# A nanobody against lumazine-binding protein from Pseudomonas furukawaii

Target: MNAENAAHNAIRQLVRDYVEGMVRADESLLRLAFHPNARIIGRFQALPEWLTLDDFVDAIRDRGPVLAPEQSPFWQIVSQDVTDETAMVKVLDDYAGLRFTDYLSLMVLDGRWRIVNKLFHCHS

Starting nanobody, numbered sequentially along the chain: QVQLQESGGGLVQAGGSLRLSCAASGSTSIALAMGWYRQAPGKQREFVAISGSSSTNYAGSVKGRFTISRDNAKNTVYLQMNSLEPEDTAVYYCNVFHSWTSYWGQGTQVTVSA

The two are predicted to dock like this:
Amino acid sequence: MNAENAAHNAIRQLVRDYVEGMVRADESLLRLAFHPNARIIGRFQALPEWLTLDDFVDAIRDRGPVLAPEQSPFWQIVSQDVTDETAMVKVLDDYAGLRFTDYLSLMVLDGRWRIVNKLFHCHS
Amino acid sequence: QVQLQESGGGLVQAGGSLRLSCAASGSTSIALAMGWYRQAPGKQREFVAISGSSSTNYAGSVKGRFTISRDNAKNTVYLQMNSLEPEDTAVYYCNVFHSWTSYWGQGTQVTVSA
Repeated sequence: MNAENAAHNAIRQLVRDYVEGMVRADESLLRLAFHPNARIIGRFQALPEWLTLDDFVDAIRDRGPVLAPEQSPFWQIVSQDVTDETAMVKVLDDYAGLRFTDYLSLMVLDGRWRIVNKLFHCHS
Repeated sequence: QVQLQESGGGLVQAGGSLRLSCAASGSTSIALAMGWYRQAPGKQREFVAISGSSSTNYAGSVKGRFTISRDNAKNTVYLQMNSLEPEDTAVYYCNVFHSWTSYWGQGTQVTVSA
């Protein structure tokens, strides 16, 4: 497997971990996927949201799971743009009956791909 | 600020039906997802049903028996609960999701007797 294919596969697993972490309210999985200094920024509709990872994880945990254990979440990578150990990934994903477009900024840190920024748009 | 008022709980025999209502007031025009959770004594709060702008999801244990619906003109979400079983006994909580913040009602008791 060449280096580009390995990166794309690792990034796919990272996105899976992120989406599963959200829908299962799995704090450990979310903190595995995100770097601690990551920001979650975006729009639900009018005003922008600006969250730290702790704020985001707290919001997910406080709500709890939004799918039954046997159900699989919808997510789809629309594009990956990988340059060496940095990447930008566009994802469509569902959470709590809502559809999101996520623009994820990724870096390899300590030998692993991590999300360092999530820019989201919540579809109406 | 969002305030939630649940109603419709009570005591019912197994096989019976109840309809829960949750009226939202305050800045609720942007509540994109509304739902119901429940908590039985000594158990963790669990997901029951969520209605969002893109899809509706049910817990496996209630699928086919419970139906979530919304009246956006009244800012109200409903849970129609049919074929109730003793295992459905719990306090049912309304949930509204707004800007990565969940708002919770005080809960309404549902008790299903054998």

All structures and binding outcomes here are computer predictions, not measurements.

## 1. L32->D

The binder's L32, in CDR1, lay against target F44, Q45 and L98. With L32->D, the binder probably held the target about as tightly. Aspartate still reached F44 and L98, though the Q45 contact and binder A33's contact with L98 disappeared. Tolerance of a charge suggested a partly exposed position. Leucine stayed.

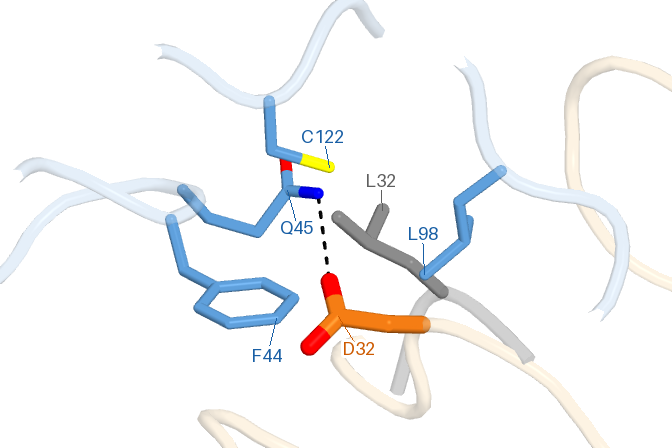
L32->D near target F44, Q45 and L98, with the old side chain gray, the new one orange and target residues blue. Each close-up shows one of several predicted models, with close polar atoms joined by dashes; a bond that most other predictions lack is treated as absent in the text.

## 2. A33->E, W100->E and S102->N

A33, in CDR1, touched target L98. In CDR3, W100 sat among target F44, L51, F56, I60, Y95, F100 and F120, while S102 grazed R63. When these were replaced together, predicted binding became much worse, and the design was dropped.

E33 formed a salt bridge with target R63, and N102 hydrogen-bonded to D62 and the A59 backbone. However, E100 left most of the hydrophobic pocket empty and brought its negative charge near target E49, while binder F97 lost R63 and L98. The vacated pocket was a plausible cause, though no replacement was isolated.

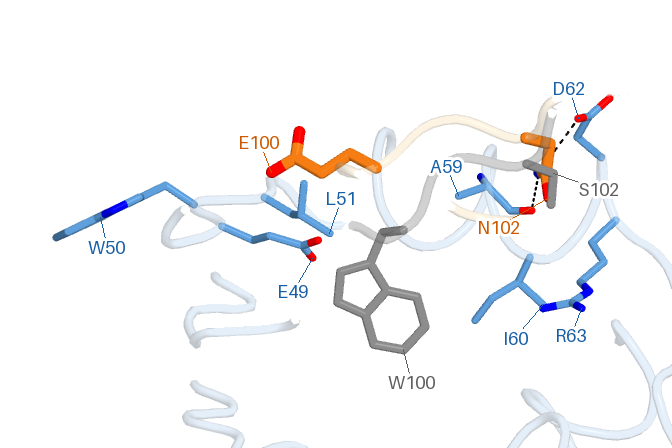
W100->E and S102->N near target E49, L51, A59, D62 and R63.

## 3. S54->N, Y58->D and S99->I

In CDR2, S54 touched target L98 and R99 and hydrogen-bonded to the G97 and R99 backbones, while Y58's backbone bonded to target Q71. S99, in CDR3, hydrogen-bonded to target E49. Against the best design so far, this combination was predicted to be equivalent, and it was not kept.

The bonds to G97 and Q71 survived, as suited interactions made through the main chain. N54 lost L98 and the bond to R99, and I99 traded its predecessor's hydrogen bond for contact with target F44 and E49. Gains and losses may have cancelled.

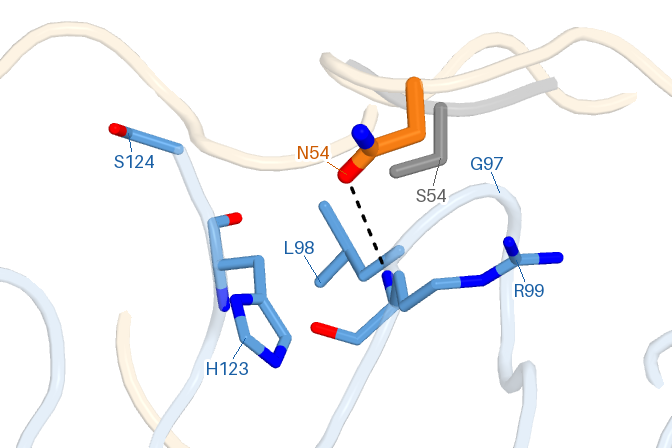
S54->N near target G97, L98 and R99.

## 4. W100->M

The binder's W100 filled the pocket running from target F44 and L51 to Y95, F100 and F120. W100->M probably left binding just as tight. Methionine lost Y95, F100 and F120 but retained F44, L51, F56 and I60 and added A59. The backbones of binder residues 99 and 100 also bonded to target R63. A flexible hydrophobic chain, perhaps helped by those bonds, seemed an adequate substitute. Tryptophan stayed.

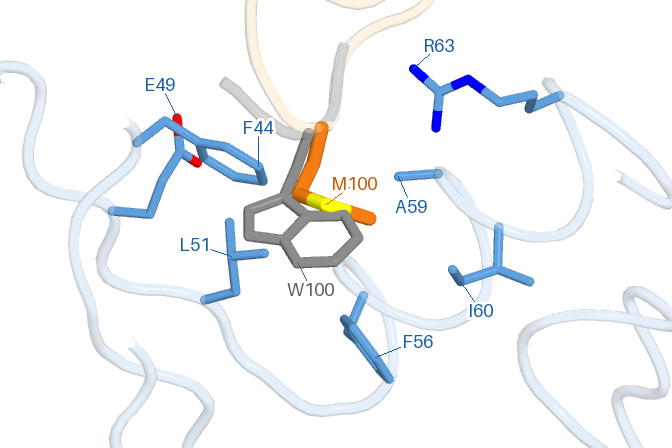
W100->M among target F44, L51, F56, A59, I60 and R63.

## 5. N57->V

N57, in CDR2, only brushed target V66, L67 and G97. With N57->V, computed binding stayed where it was. Valine was similarly peripheral. Framework Y37 lost its bonds to the target's R63 and P65 backbones, suggesting that these were dispensable here. The replacement was set aside.

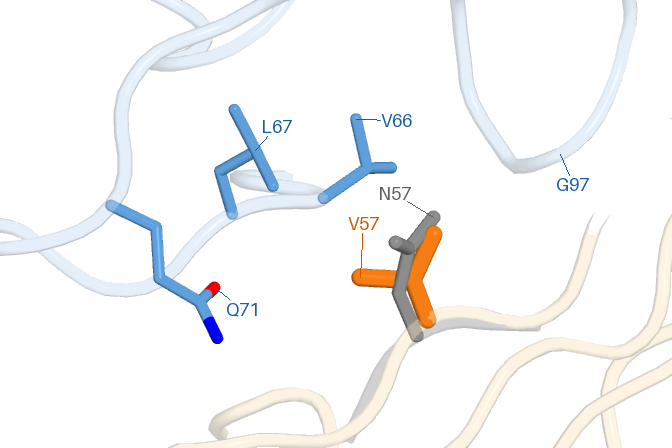
N57->V near target V66, L67, Q71 and G97.

## 6. A33->R

The binder's A33 rested its methyl group against target L98. Compared with the best design so far, A33->R was predicted to be far weaker. No reliable binding arrangement emerged. Arginine may have been too long for the space, and its charge could have been repelled by target R63. Alanine stayed.

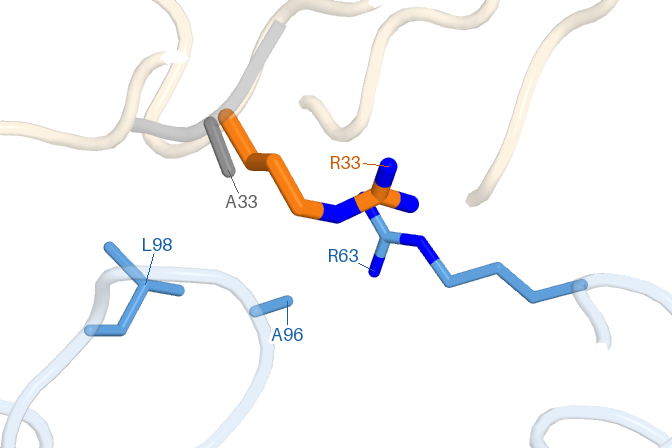
A33->R laid onto the earlier design's pose, near target R63, A96 and L98.

## 7. Y58->P

The binder's Y58 met target Q71 through its backbone. Y58->P probably left the binder holding on just as tightly. The bond survived, and binder N57 and G60 gained hydrogen bonds to the target's V66–Q71 loop, while a few contacts elsewhere faded. The tyrosine ring apparently mattered little, but proline was not adopted.

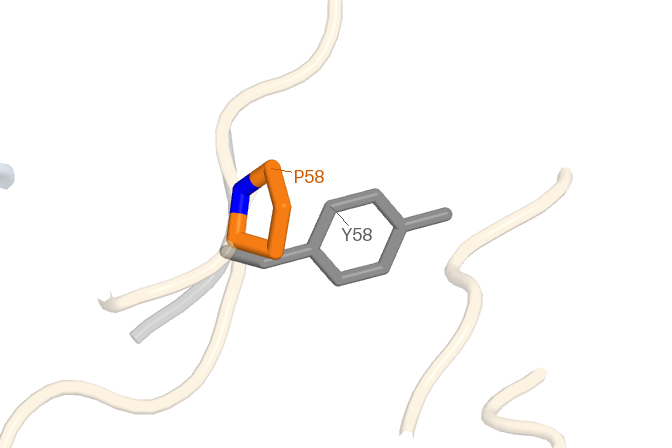
Y58->P, with no target residue close enough to draw.

## 8. A33->W

A33->W put a large, uncharged ring where the binder's alanine touched target L98. Predicted binding became much worse, and the complex could not be modelled with confidence. Since both arginine and tryptophan fared badly, crowding was the simplest explanation. Alanine was retained.

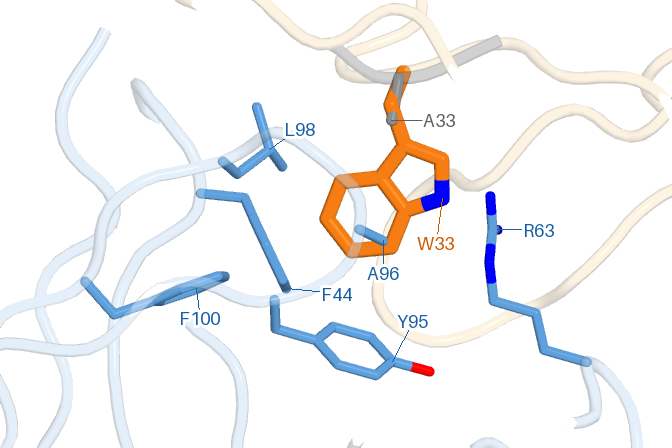
A33->W near target F44, R63, Y95, A96, L98 and F100.

## 9. G52->Q

G52, in CDR2, made glancing contact with target A96, G97 and L98. Set against the best design so far, G52->Q was far weaker in the prediction and was discarded.

Glutamine touched target L98 and S124 and bonded to the H123 backbone, but the binder shifted, and its L32 and A33 both lost L98. Glycine's lack of a side chain had probably let CDR2 lie close to the target.

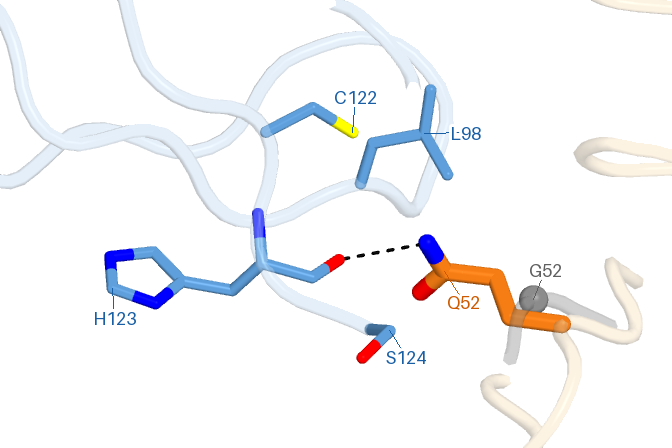
G52->Q near target L98, H123 and S124, with the old binder laid onto the new pose.

## 10. S53->T, S54->A and S99->G

The binder's S53 and S54 both made backbone bonds to target G97. S54 also engaged L98 and R99, and binder S99 bonded to target E49. Together, these replacements probably made binding tighter, and all were carried forward in the new best design so far.

The G97 bonds persisted, T53 gained contact with target L98, and A54 kept it. G99 gave up the E49 bond, while binder W100 now touched E49. Extra nonpolar contact around L98 or a freer CDR3 may have helped, but the contributions could not be separated.

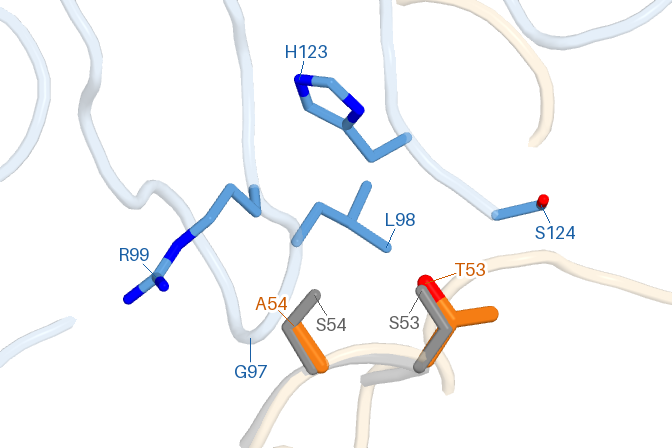
S53->T and S54->A near target G97, L98 and R99.

## 11. F97->V

The binder's F97, in CDR3, nestled among target F44, R63, Y95 and L98. With F97->V, predicted binding held steady. The shorter valine kept R63 and L98 but no longer reached the aromatic rings, and binder T53 exchanged L98 for S124. A ring at position 97 seemed unnecessary, though phenylalanine remained.

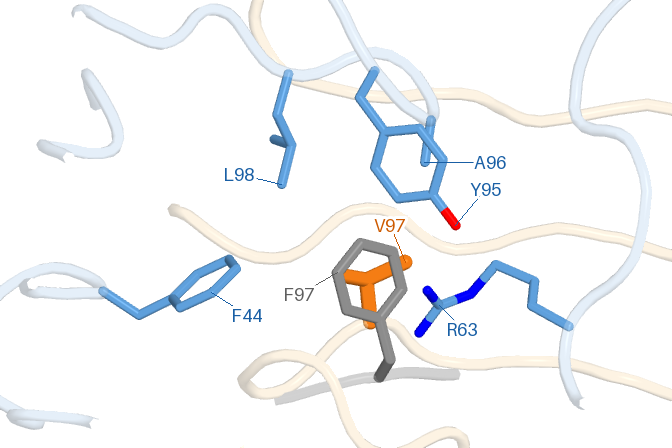
F97->V among target F44, R63, Y95 and L98.

## 12. Y58->Q

The binder's Y58 still bonded to target Q71 through its main chain. Beside the best design so far, Y58->Q was computed to be equivalent. That bond persisted, as it had with aspartate and proline, again suggesting that the side chain mattered little. Tyrosine stayed.

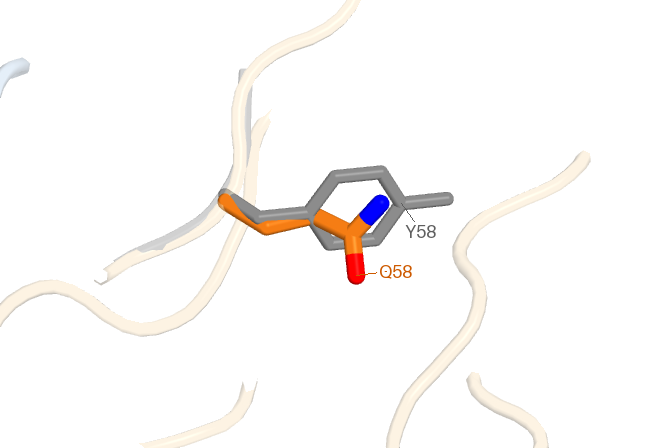
Y58->Q, with no target residue near enough to show.

## 13. H98->L

The binder's H98, in CDR3, lightly touched target L47. H98->L probably left binding as tight as before. Leucine found no lasting partner, so its hydrophobic surface apparently went unused. Histidine was kept.

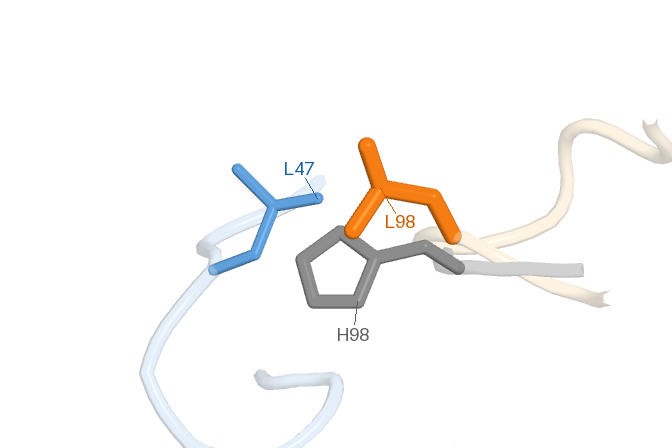
H98->L near target L47.

## 14. F97->I

F97->I placed another branched side chain where the binder's phenylalanine touched target F44, R63, Y95 and L98. Modelled binding stayed about the same. Isoleucine retained only R63, so the other contacts evidently could be lost at little cost. It was not adopted.

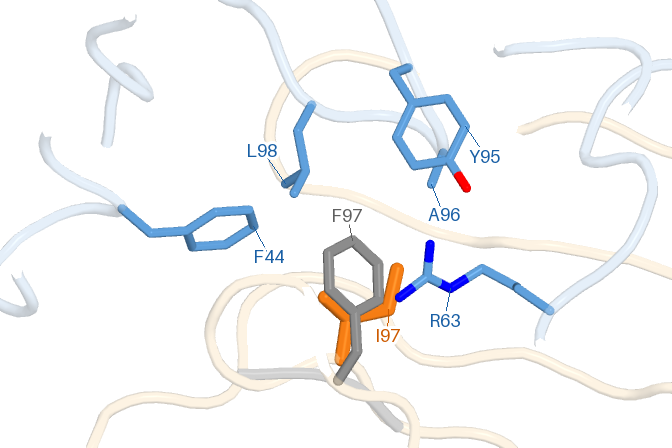
F97->I near target F44, R63, Y95 and L98.

## 15. F97->M

F97->M offered an unbranched chain to the same target residues, F44, R63, Y95 and L98. Against the best design so far, it was predicted to be stronger, and it was carried forward.

Methionine touched the same partners as phenylalanine, so the contacts alone did not explain the gain. It may have combined the reach that valine and isoleucine lacked with the flexibility to fit more closely than a rigid ring.

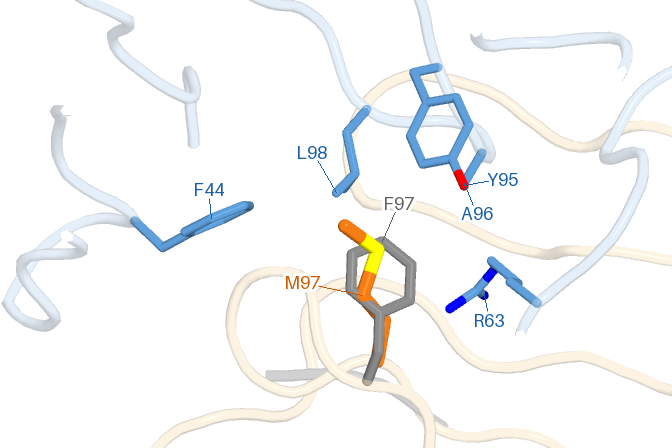
F97->M among target F44, R63, Y95 and L98.

## 16. L32->P

The binder's L32 now lay against target F44 and L98. With L32->P, the target was probably bound just as tightly. Proline lost F44 but kept L98. As with aspartate, the position appeared undemanding. Leucine remained.

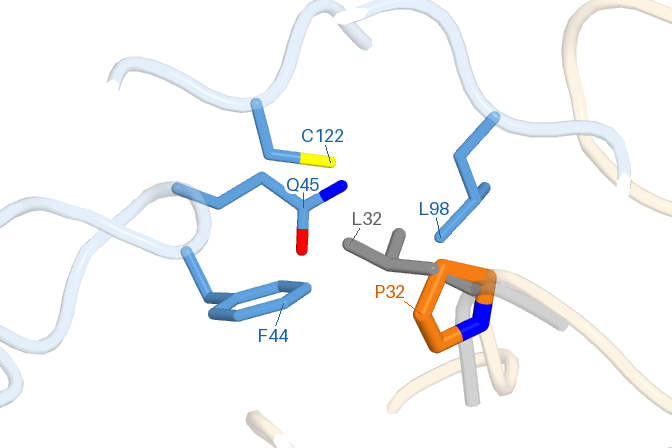
L32->P near target F44, Q45 and L98.

## 17. I30->V

I30, in CDR1, had no persistent contact with the target. For I30->V, predicted binding was essentially unchanged. Valine made no steady contact either, so trimming this side chain presumably removed nothing useful. Isoleucine stayed.

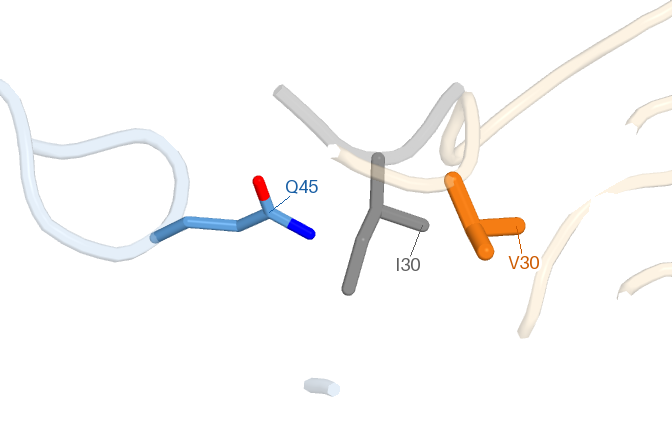
I30->V near target Q45.

## 18. S102->R

The binder's S102 now hydrogen-bonded to target R63. Relative to the best design so far, S102->R was predicted to be far weaker, and it was rejected.

Arginine formed a salt bridge with target D62 and bonded to the target's D58 backbone, but the binder shifted, pulling its L32 and A33 off L98. A long, positive side chain beside R63 probably disturbed more than the salt bridge repaid.

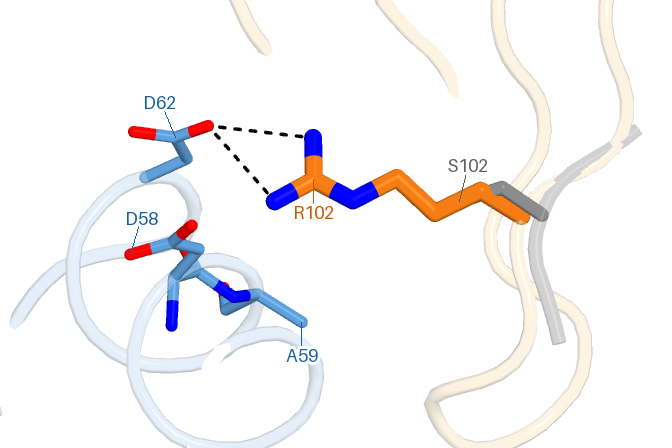
S102->R near target D58, A59 and D62, with the old binder laid onto the new pose.

## What the predictions favored

The best design overall was design 15, carrying S53->T, S54->A, F97->M and S99->G. It was predicted to bind far better than the starting nanobody, with a confidently modelled interface.

Final sequence: QVQLQESGGGLVQAGGSLRLSCAASGSTSIALAMGWYRQAPGKQREFVAISGTASTNYAGSVKGRFTISRDNAKNTVYLQMNSLEPEDTAVYYCNVMHGWTSYWGQGTQVTVSA

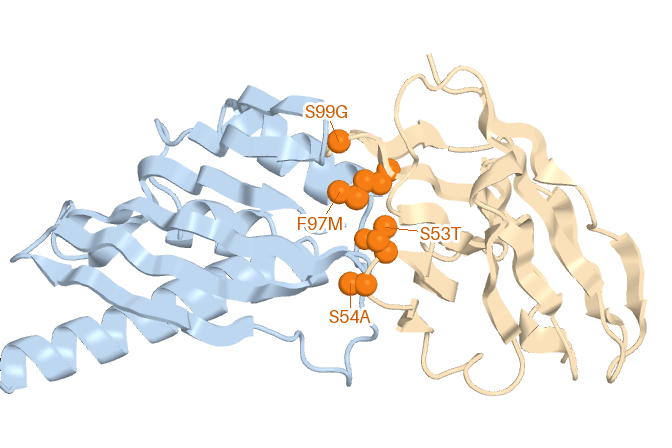
The final complex, with the target pale blue, the binder pale orange and side chains that differ from the start as orange spheres.

The predictions favored hydrophobic side chains at the center of the interface. At binder position 100, tryptophan or methionine suited the pocket around target F44, L51, F56 and I60. At position 97, methionine fitted best among target F44, R63, Y95 and L98.

Around target G97 and L98, the predictions favored a close approach: alanine at binder position 33, glycine at 52, and backbone bonds from residues 53–55. T53, A54 and G99 were beneficial as a group. Binder Y37, N95, S102 and W104 surrounded target R63, while F47 and I50 covered V66. Binder positions 30, 32, 57, 58 and 98 tolerated the replacements tried without predicted gain.

The changes to avoid were bulk at binder positions 33 and 52, arginine at 102 and, less certainly, a negative charge at 100. New salt bridges and hydrogen bonds did not preserve predicted binding in designs that emptied the pocket or shifted the binder on target L98.